# Mutating a nanobody against PqqD

The target is coenzyme PQQ synthesis protein D (PqqD) from Cyanobacteriota: MSLTTTISTNTTVVATPEQVSSDLAGESVILNLKTGMYFGLNEVGASIWNLLQQPRSVKDICDQILDQYEVESDQCEQDVLRLLNELVESDLIEIKDVATA

The starting nanobody, numbered sequentially along its chain: QVQLVESGGGLVQAGGSLRLSCVVSGSISSVYITGWYRQAPGKQRELVAAINVAGEAYYVDSVKGRFTISKDNAKKTVYLQMNSLKPEDTADYFCNLPEYSGYLLEVWGQGTQVTVSS

In silico complex, binder last:
Amino acid sequence: MSLTTTISTNTTVVATPEQVSSDLAGESVILNLKTGMYFGLNEVGASIWNLLQQPRSVKDICDQILDQYEVESDQCEQDVLRLLNELVESDLIEIKDVATA
Amino acid sequence: QVQLVESGGGLVQAGGSLRLSCVVSGSISSVYITGWYRQAPGKQRELVAAINVAGEAYYVDSVKGRFTISKDNAKKTVYLQMNSLKPEDTADYFCNLPEYSGYLLEVWGQGTQVTVSS
């Protein structure tokens, strides 16, 4: 695999309990309690983060974002996967399903 | 322009207490989270405690039960009450807050030294 894609559309993800976040004006800031590092999220990212307070499949996340925002389906999936990979790399979400093909 | 100024550090014997203050000044901005960090000589800066906009407090295991973070919004001040101090708590203590406007920027104070003698 030439891309780092441990997450696929059928993967289930959820926010780790070892963080704290604050919402303000539709944007969010997350503090990773293990590393002491912050992560910032724009309005769409904050919406995704709020869905992740419960386990969600990538497909469910994409469907809900498409319902709320005027974005193209393929672009939405790419953007959601990009954010989720960043959150995994920042130790902010857990993967419940590992994509195995 | 936001500035953070810590105070309340000093020399104290083991078992003693200190109260640190972090005063936020400058233009009133959104305060998402305020954190207290510490850095001992030769070590990396580490998170100690944090408080979010709703007033919920979080602590690292090494200070749970001994340290309390709180805030006074009217005074724009975040406090760290440190009880039952140990020599291993000796460090420079810093507060910070994140600002976000499409990118993240952390604002740090200059720190206040805490020295705990045995």

Every structure and every verdict on binding here comes from computation, with no experiment behind it.

## Trial 1: Y32→V and Y100→W

Binder Y32, in CDR1, touches target S22, L24, S28 and V29. Y100, in CDR3, lies against target E27, V29 and G40 through N42, hydrogen bonding to the N42 backbone.

Honestly, the double mutant looks like a wash in the prediction, so the starting design stays the parent. V32 loses target S28 but keeps a backbone hydrogen bond to S22, while W100 trades target N42 for L24 and a hydrogen bond to E27. Both sites may be tolerant, or the changes may cancel.

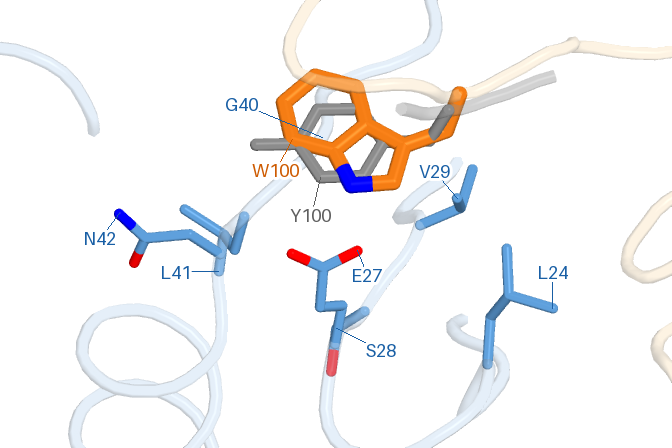
Y100→W beside target L24, E27 and N42, with the old side chain gray, the new one orange and target residues blue. Each close-up shows one of several predicted models, with close polar atoms joined by dashes; some don't hold up in repeat predictions, and the text doesn't count them.

## Trial 2: I33→F

I33, in CDR1, rests on a hydrophobic patch formed by target strand residues V20, V29, L31 and Y38.

The variant is predicted to bind more tightly than the parent, and replaces it. F33 keeps the patch and adds target S21 and S22, while binder Y32 reaches target D23. The larger ring probably covers this surface more fully, outweighing the contacts lost between binder Y58 and target L33 and between binder N96 and target Y38.

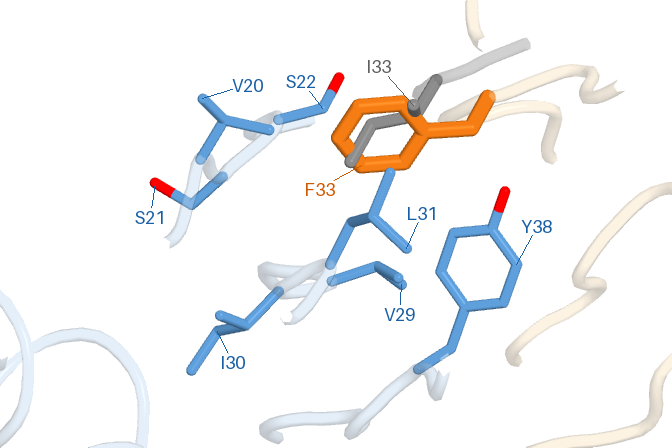
I33→F among target V20, S22, V29, L31 and Y38.

## Trial 3: F33→L and N96→K

Binder F33 spans the patch from target V20 to Y38, while N96, in CDR3, only grazes that tyrosine.

In this variant, the modelled bond with the target is weaker than in the parent. Binder L33 loses target V20, S21 and S22, and neighbouring Y32 also sheds contacts. Both new residues form backbone hydrogen bonds to target Y38, apparently without making up for the reduced coverage. The lysine's charge could also carry a cost.

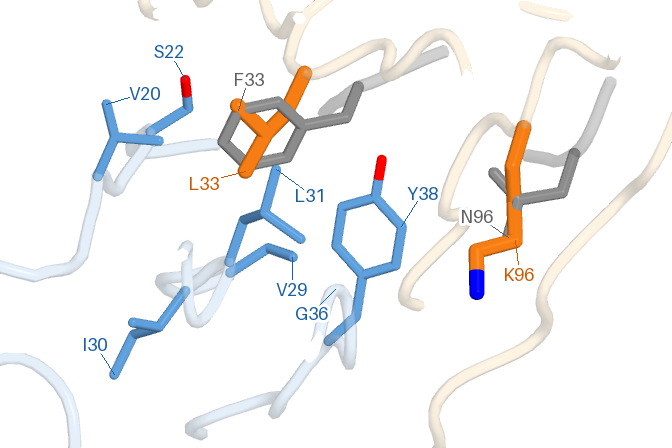
F33→L and N96→K with target V20, V29, L31 and Y38.

## Trial 4: Y32→D and F33→L

Binder Y32 lies along target S22 through L24, S28 and V29, next to F33 on the hydrophobic patch.

This mutant looks like a step backward in the model. D32 merely brushes target L24 and loses the backbone hydrogen bond to S22, while the leucine retains only target V20, L31 and Y38. A short, charged aspartate probably suits this largely nonpolar surface poorly, but its effect cannot be separated from the leucine's.

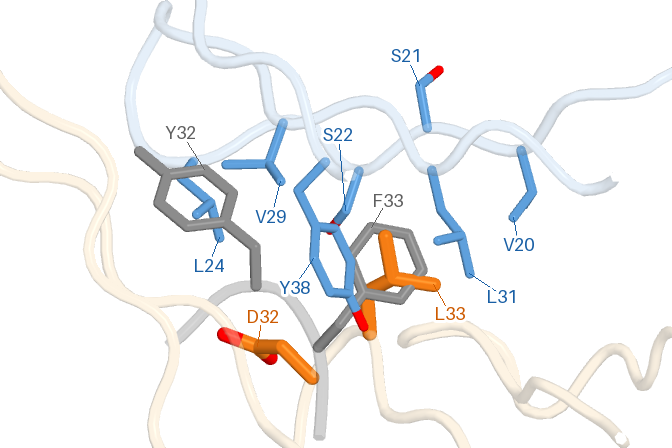
Y32→D and F33→L with target S22, L24, V29 and Y38.

## Trial 5: L104→Y

L104, in CDR3, leans against the ring of target Y38.

The variant is predicted to bind far less tightly than the parent. No reliable binding arrangement emerges, so there are no new contacts to interpret. One possibility is that a rigid ring with a polar tip cannot fit where the branched leucine does.

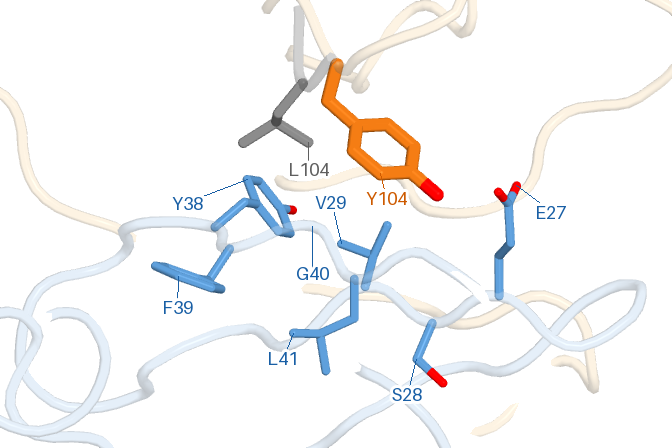
L104→Y laid onto the parent's pose, near target V29, Y38 and G40.

## Trial 6: F33→Y

This mutation adds a hydroxyl to the CDR1 ring that contacts target V20 through S22, V29, L31 and Y38.

In the tyrosine variant, the computed bond with the target is much weaker than in the parent. The binder shifts position, and Y33 keeps only target V29 and Y38. The patch likely offers the hydroxyl neither room nor a good hydrogen bonding partner.

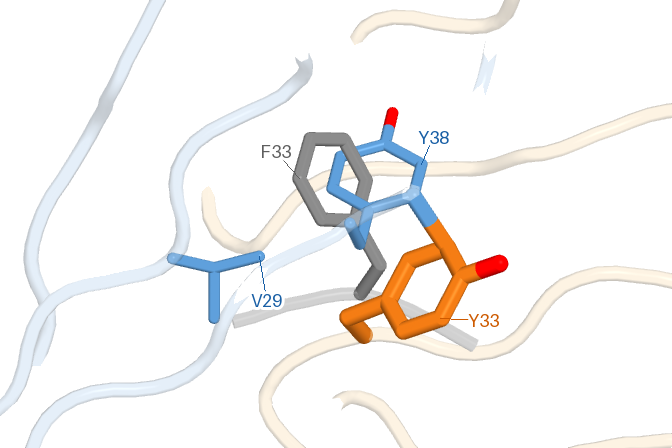
F33→Y beside target V29 and Y38, with the parent laid onto the new pose.

## Trial 7: G35→K and Y58→V

G35, in CDR1, sits just within reach of target Y38, and Y58, in CDR2, touches target V20.

Honestly, the prediction makes this mutant look like a big step backward. The model cannot place it on the target with any certainty. A long, charged lysine may not fit where glycine was, though removing the Y58 ring could contribute too.

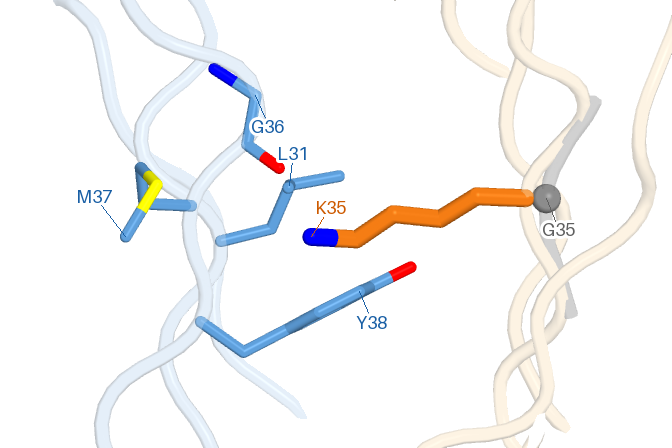
G35→K laid onto the parent's pose, near target L31, G36 and Y38.

## Trial 8: Y58→W and L104→W

The parent is still the I33→F design, where Y58 meets target V20 and L104 meets target Y38.

The complex with this variant is expected to hold less tightly than the parent's. W58 adds target L33, and W104 moves from target Y38 to V29 and G40. Binder Y100 loses target V29, G40 and L41, which suggests that W104 competes with it for space, although neither mutation is isolated here.

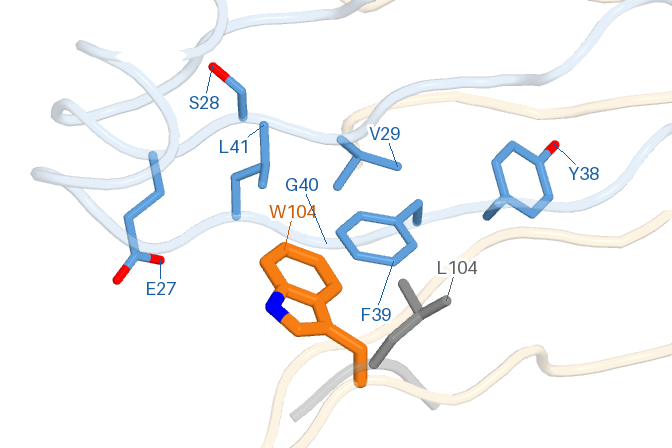
L104→W with target V29, Y38, G40 and L41.

## Trial 9: Y32→L and F33→I

In CDR1, Y32 covers the target's S22 to L24 stretch plus S28 and V29, and F33 covers the adjoining patch.

In this variant, predicted binding is weaker than in the parent. L32 loses target D23 and S28, and I33 falls short of S22. Undoing the gain from trial 2 could be enough to explain the result, so it says little about leucine at 32.

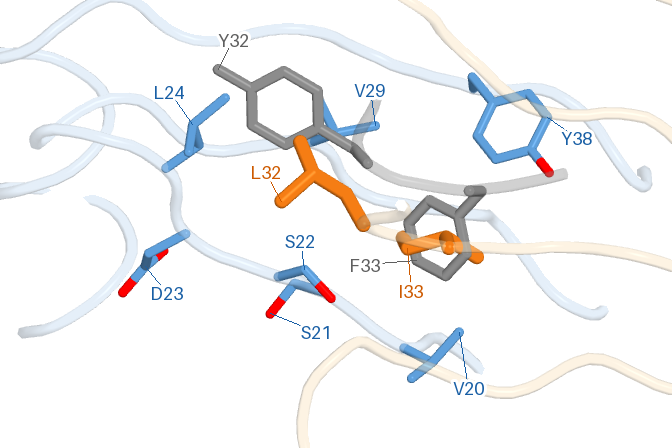
Y32→L and F33→I with target S22, D23, L24 and V29.

## Trial 10: G35→L and Y100→A

Binder G35 hardly meets target Y38, whereas Y100 lies across target E27, V29 and G40 through N42.

As modelled, this mutant looks like a major setback. L35 reaches target L31, but A100 makes no lasting contact, and binder F33 and E106 both lose target Y38. Alanine probably leaves useful surface uncovered while leucine disturbs the fit around that tyrosine; their shares of the loss are unknown.

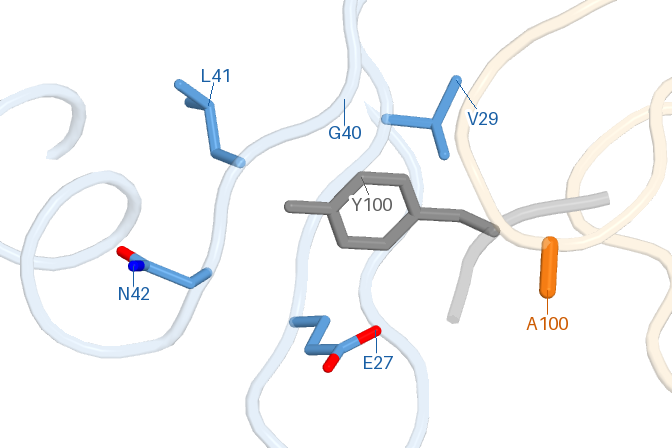
Y100→A with target E27, V29, G40, L41 and N42.

## Trial 11: S30→R and P98→A

S30, in CDR1, only skims target L24. P98, in CDR3, touches target V29 and Y38.

This variant is predicted to bind more tightly and becomes the new parent. R30 lies along target L24 and forms a salt bridge with E27, while A98 keeps only Y38. Binder Y32 gains target E27 and a hydrogen bond to the L24 backbone, and binder N52 hydrogen bonds to the backbone of target S21.

Arginine plausibly suits this spot because its long stem can cover the leucine while its charged tip meets the glutamate. Removing proline may also let CDR3 settle differently, so the credit belongs to the pair.

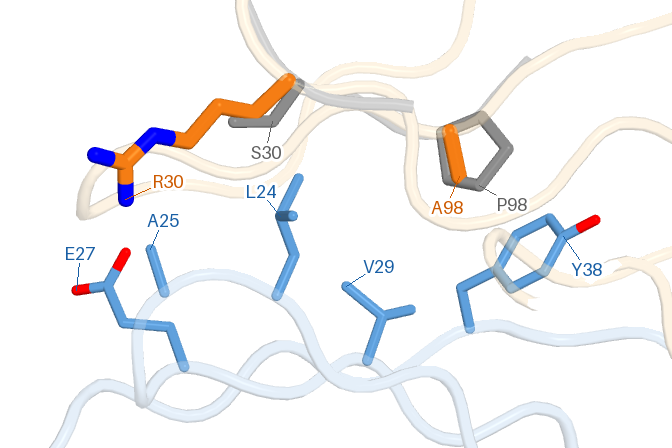
S30→R and P98→A with target L24, E27, V29 and Y38.

## Trial 12: Y100→F

Binder Y100 touches target E27, V29 and G40 through N42, and hydrogen bonds to the N42 backbone.

In the phenylalanine variant, the computed bond is about as strong as in the parent, which is retained. F100 covers the same residues without the hydrogen bond. Together with trial 1, this suggests that the aromatic ring matters more than its hydroxyl.

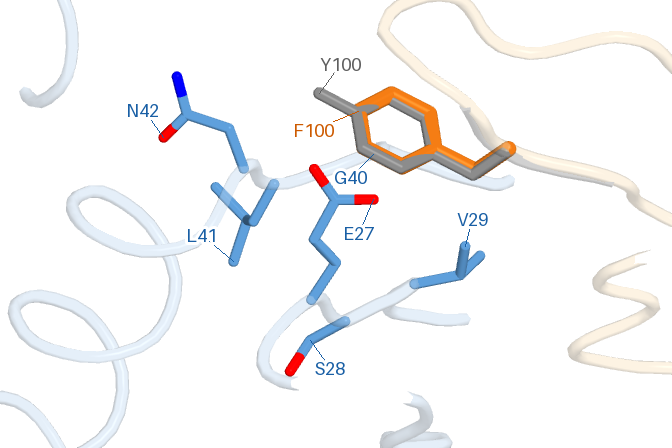
Y100→F with target E27, V29, G40 and N42.

## Trial 13: L104→W

In the current parent, L104 of CDR3 contacts both V29 and Y38 on the target.

Honestly, this mutant looks like a step backward in the prediction. W104 again leaves target Y38 and sits against V29 and G40. The bulky indole seems unable to take leucine's place, and a regained hydrogen bond from binder N96 to target Y38 does not rescue it.

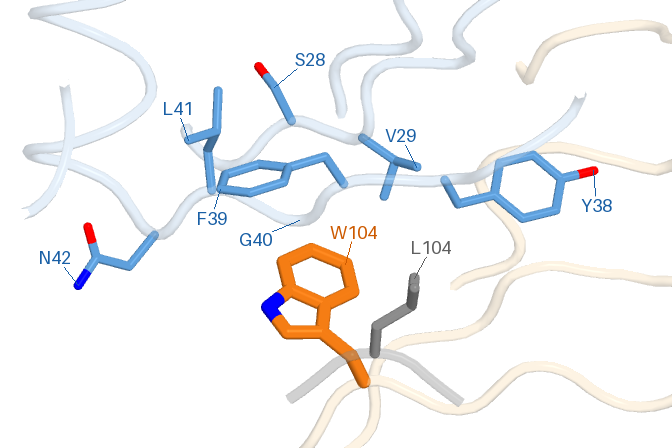
L104→W beside target V29, Y38, F39 and G40.

## Trial 14: A50→Q and L104→Q

A50, in CDR2, makes glancing contact with target L31, while L104 sits against target V29 and Y38.

The modelled complex holds far less tightly than the parent's. Q50 touches target L31 and hydrogen bonds to Y38. Q104 trades target V29 for F39 and hydrogen bonds to the Y38 and G40 backbones, while binder Y32, L47 and Y100 all lose some contact. Burying these amides may cost more in lost hydration than the new bonds repay, and either mutation could dominate.

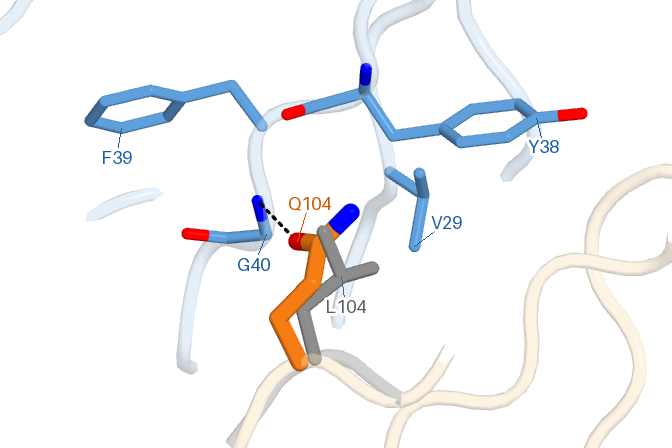
L104→Q with target V29, Y38, F39 and G40.

## Trial 15: L104→F

Here a nonpolar ring replaces the CDR3 leucine that touches target V29 and Y38.

In this variant, the bond with the target is predicted to be weaker than in the parent. F104 touches the same residues, so the contacts do not explain the drop. Given the tyrosine and tryptophan results, leucine's smaller, branched shape may simply fit better.

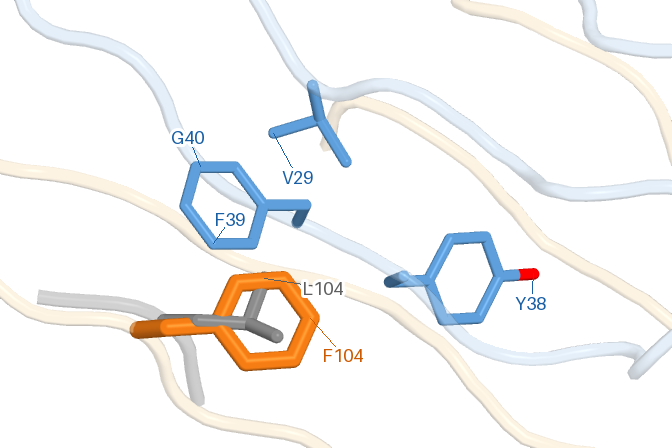
L104→F with target V29, Y38, F39 and G40.

## Trial 16: F33→I

Binder F33 still contacts target V20 through S22, V29, L31 and Y38. This mutation restores the starting residue, now alongside R30 and A98.

The reverted mutant looks like a large step backward in the model. I33 loses target S22 and L31 while gaining I30. Binder V31 moves onto target S22 through L24, as binder R30 loses L24 and Y32 loses its hydrogen bond there. The phenylalanine therefore seems to position the rest of CDR1 as well as cover the patch.

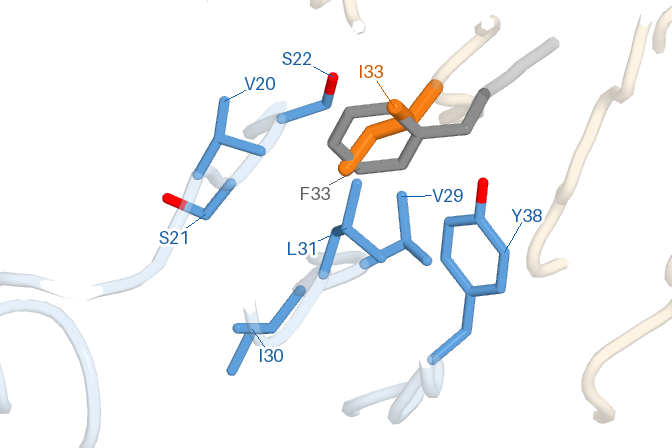
F33→I with target S22, V29, I30, L31 and Y38.

## What this target wants from a binder

The best design carries S30→R, I33→F and P98→A. It is predicted to bind far better than the starting nanobody, with a confidently modelled interface.

Its sequence is: QVQLVESGGGLVQAGGSLRLSCVVSGSISRVYFTGWYRQAPGKQRELVAAINVAGEAYYVDSVKGRFTISKDNAKKTVYLQMNSLKPEDTADYFCNLAEYSGYLLEVWGQGTQVTVSS

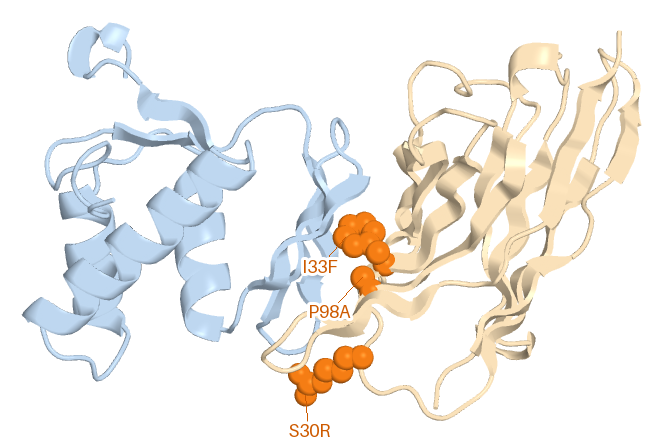
The final complex, with the target pale blue, the binder pale orange and side chains that differ from the start as orange spheres.

The predictions favor closely fitted nonpolar coverage of target V20, V29, L31 and Y38. The clearest preferences are phenylalanine at binder position 33 and leucine at 104. An aromatic ring appears to suit 100, with the hydroxyl optional. R30, beside target L24 and E27, is favored together with A98, while Y32 offers broad contact along S22 to V29 but may be replaceable.

Framework Y37 and L47 meet the target around G36, CDR2 meets V20 through S22, and binder E106 touches target Y38, though no trial tests these supporting contacts alone.

The predictions disfavor tyrosine or aliphatic residues at 33 and aromatic rings at 104. Less certainly, because the mutations come in pairs, they also disfavor aspartate at 32, bulk at 35, alanine at 100 and glutamine at 50 or 104. Extra hydrogen bonds to target Y38 repeatedly appear in variants with weaker predicted binding, so they look like a poor trade for hydrophobic fit.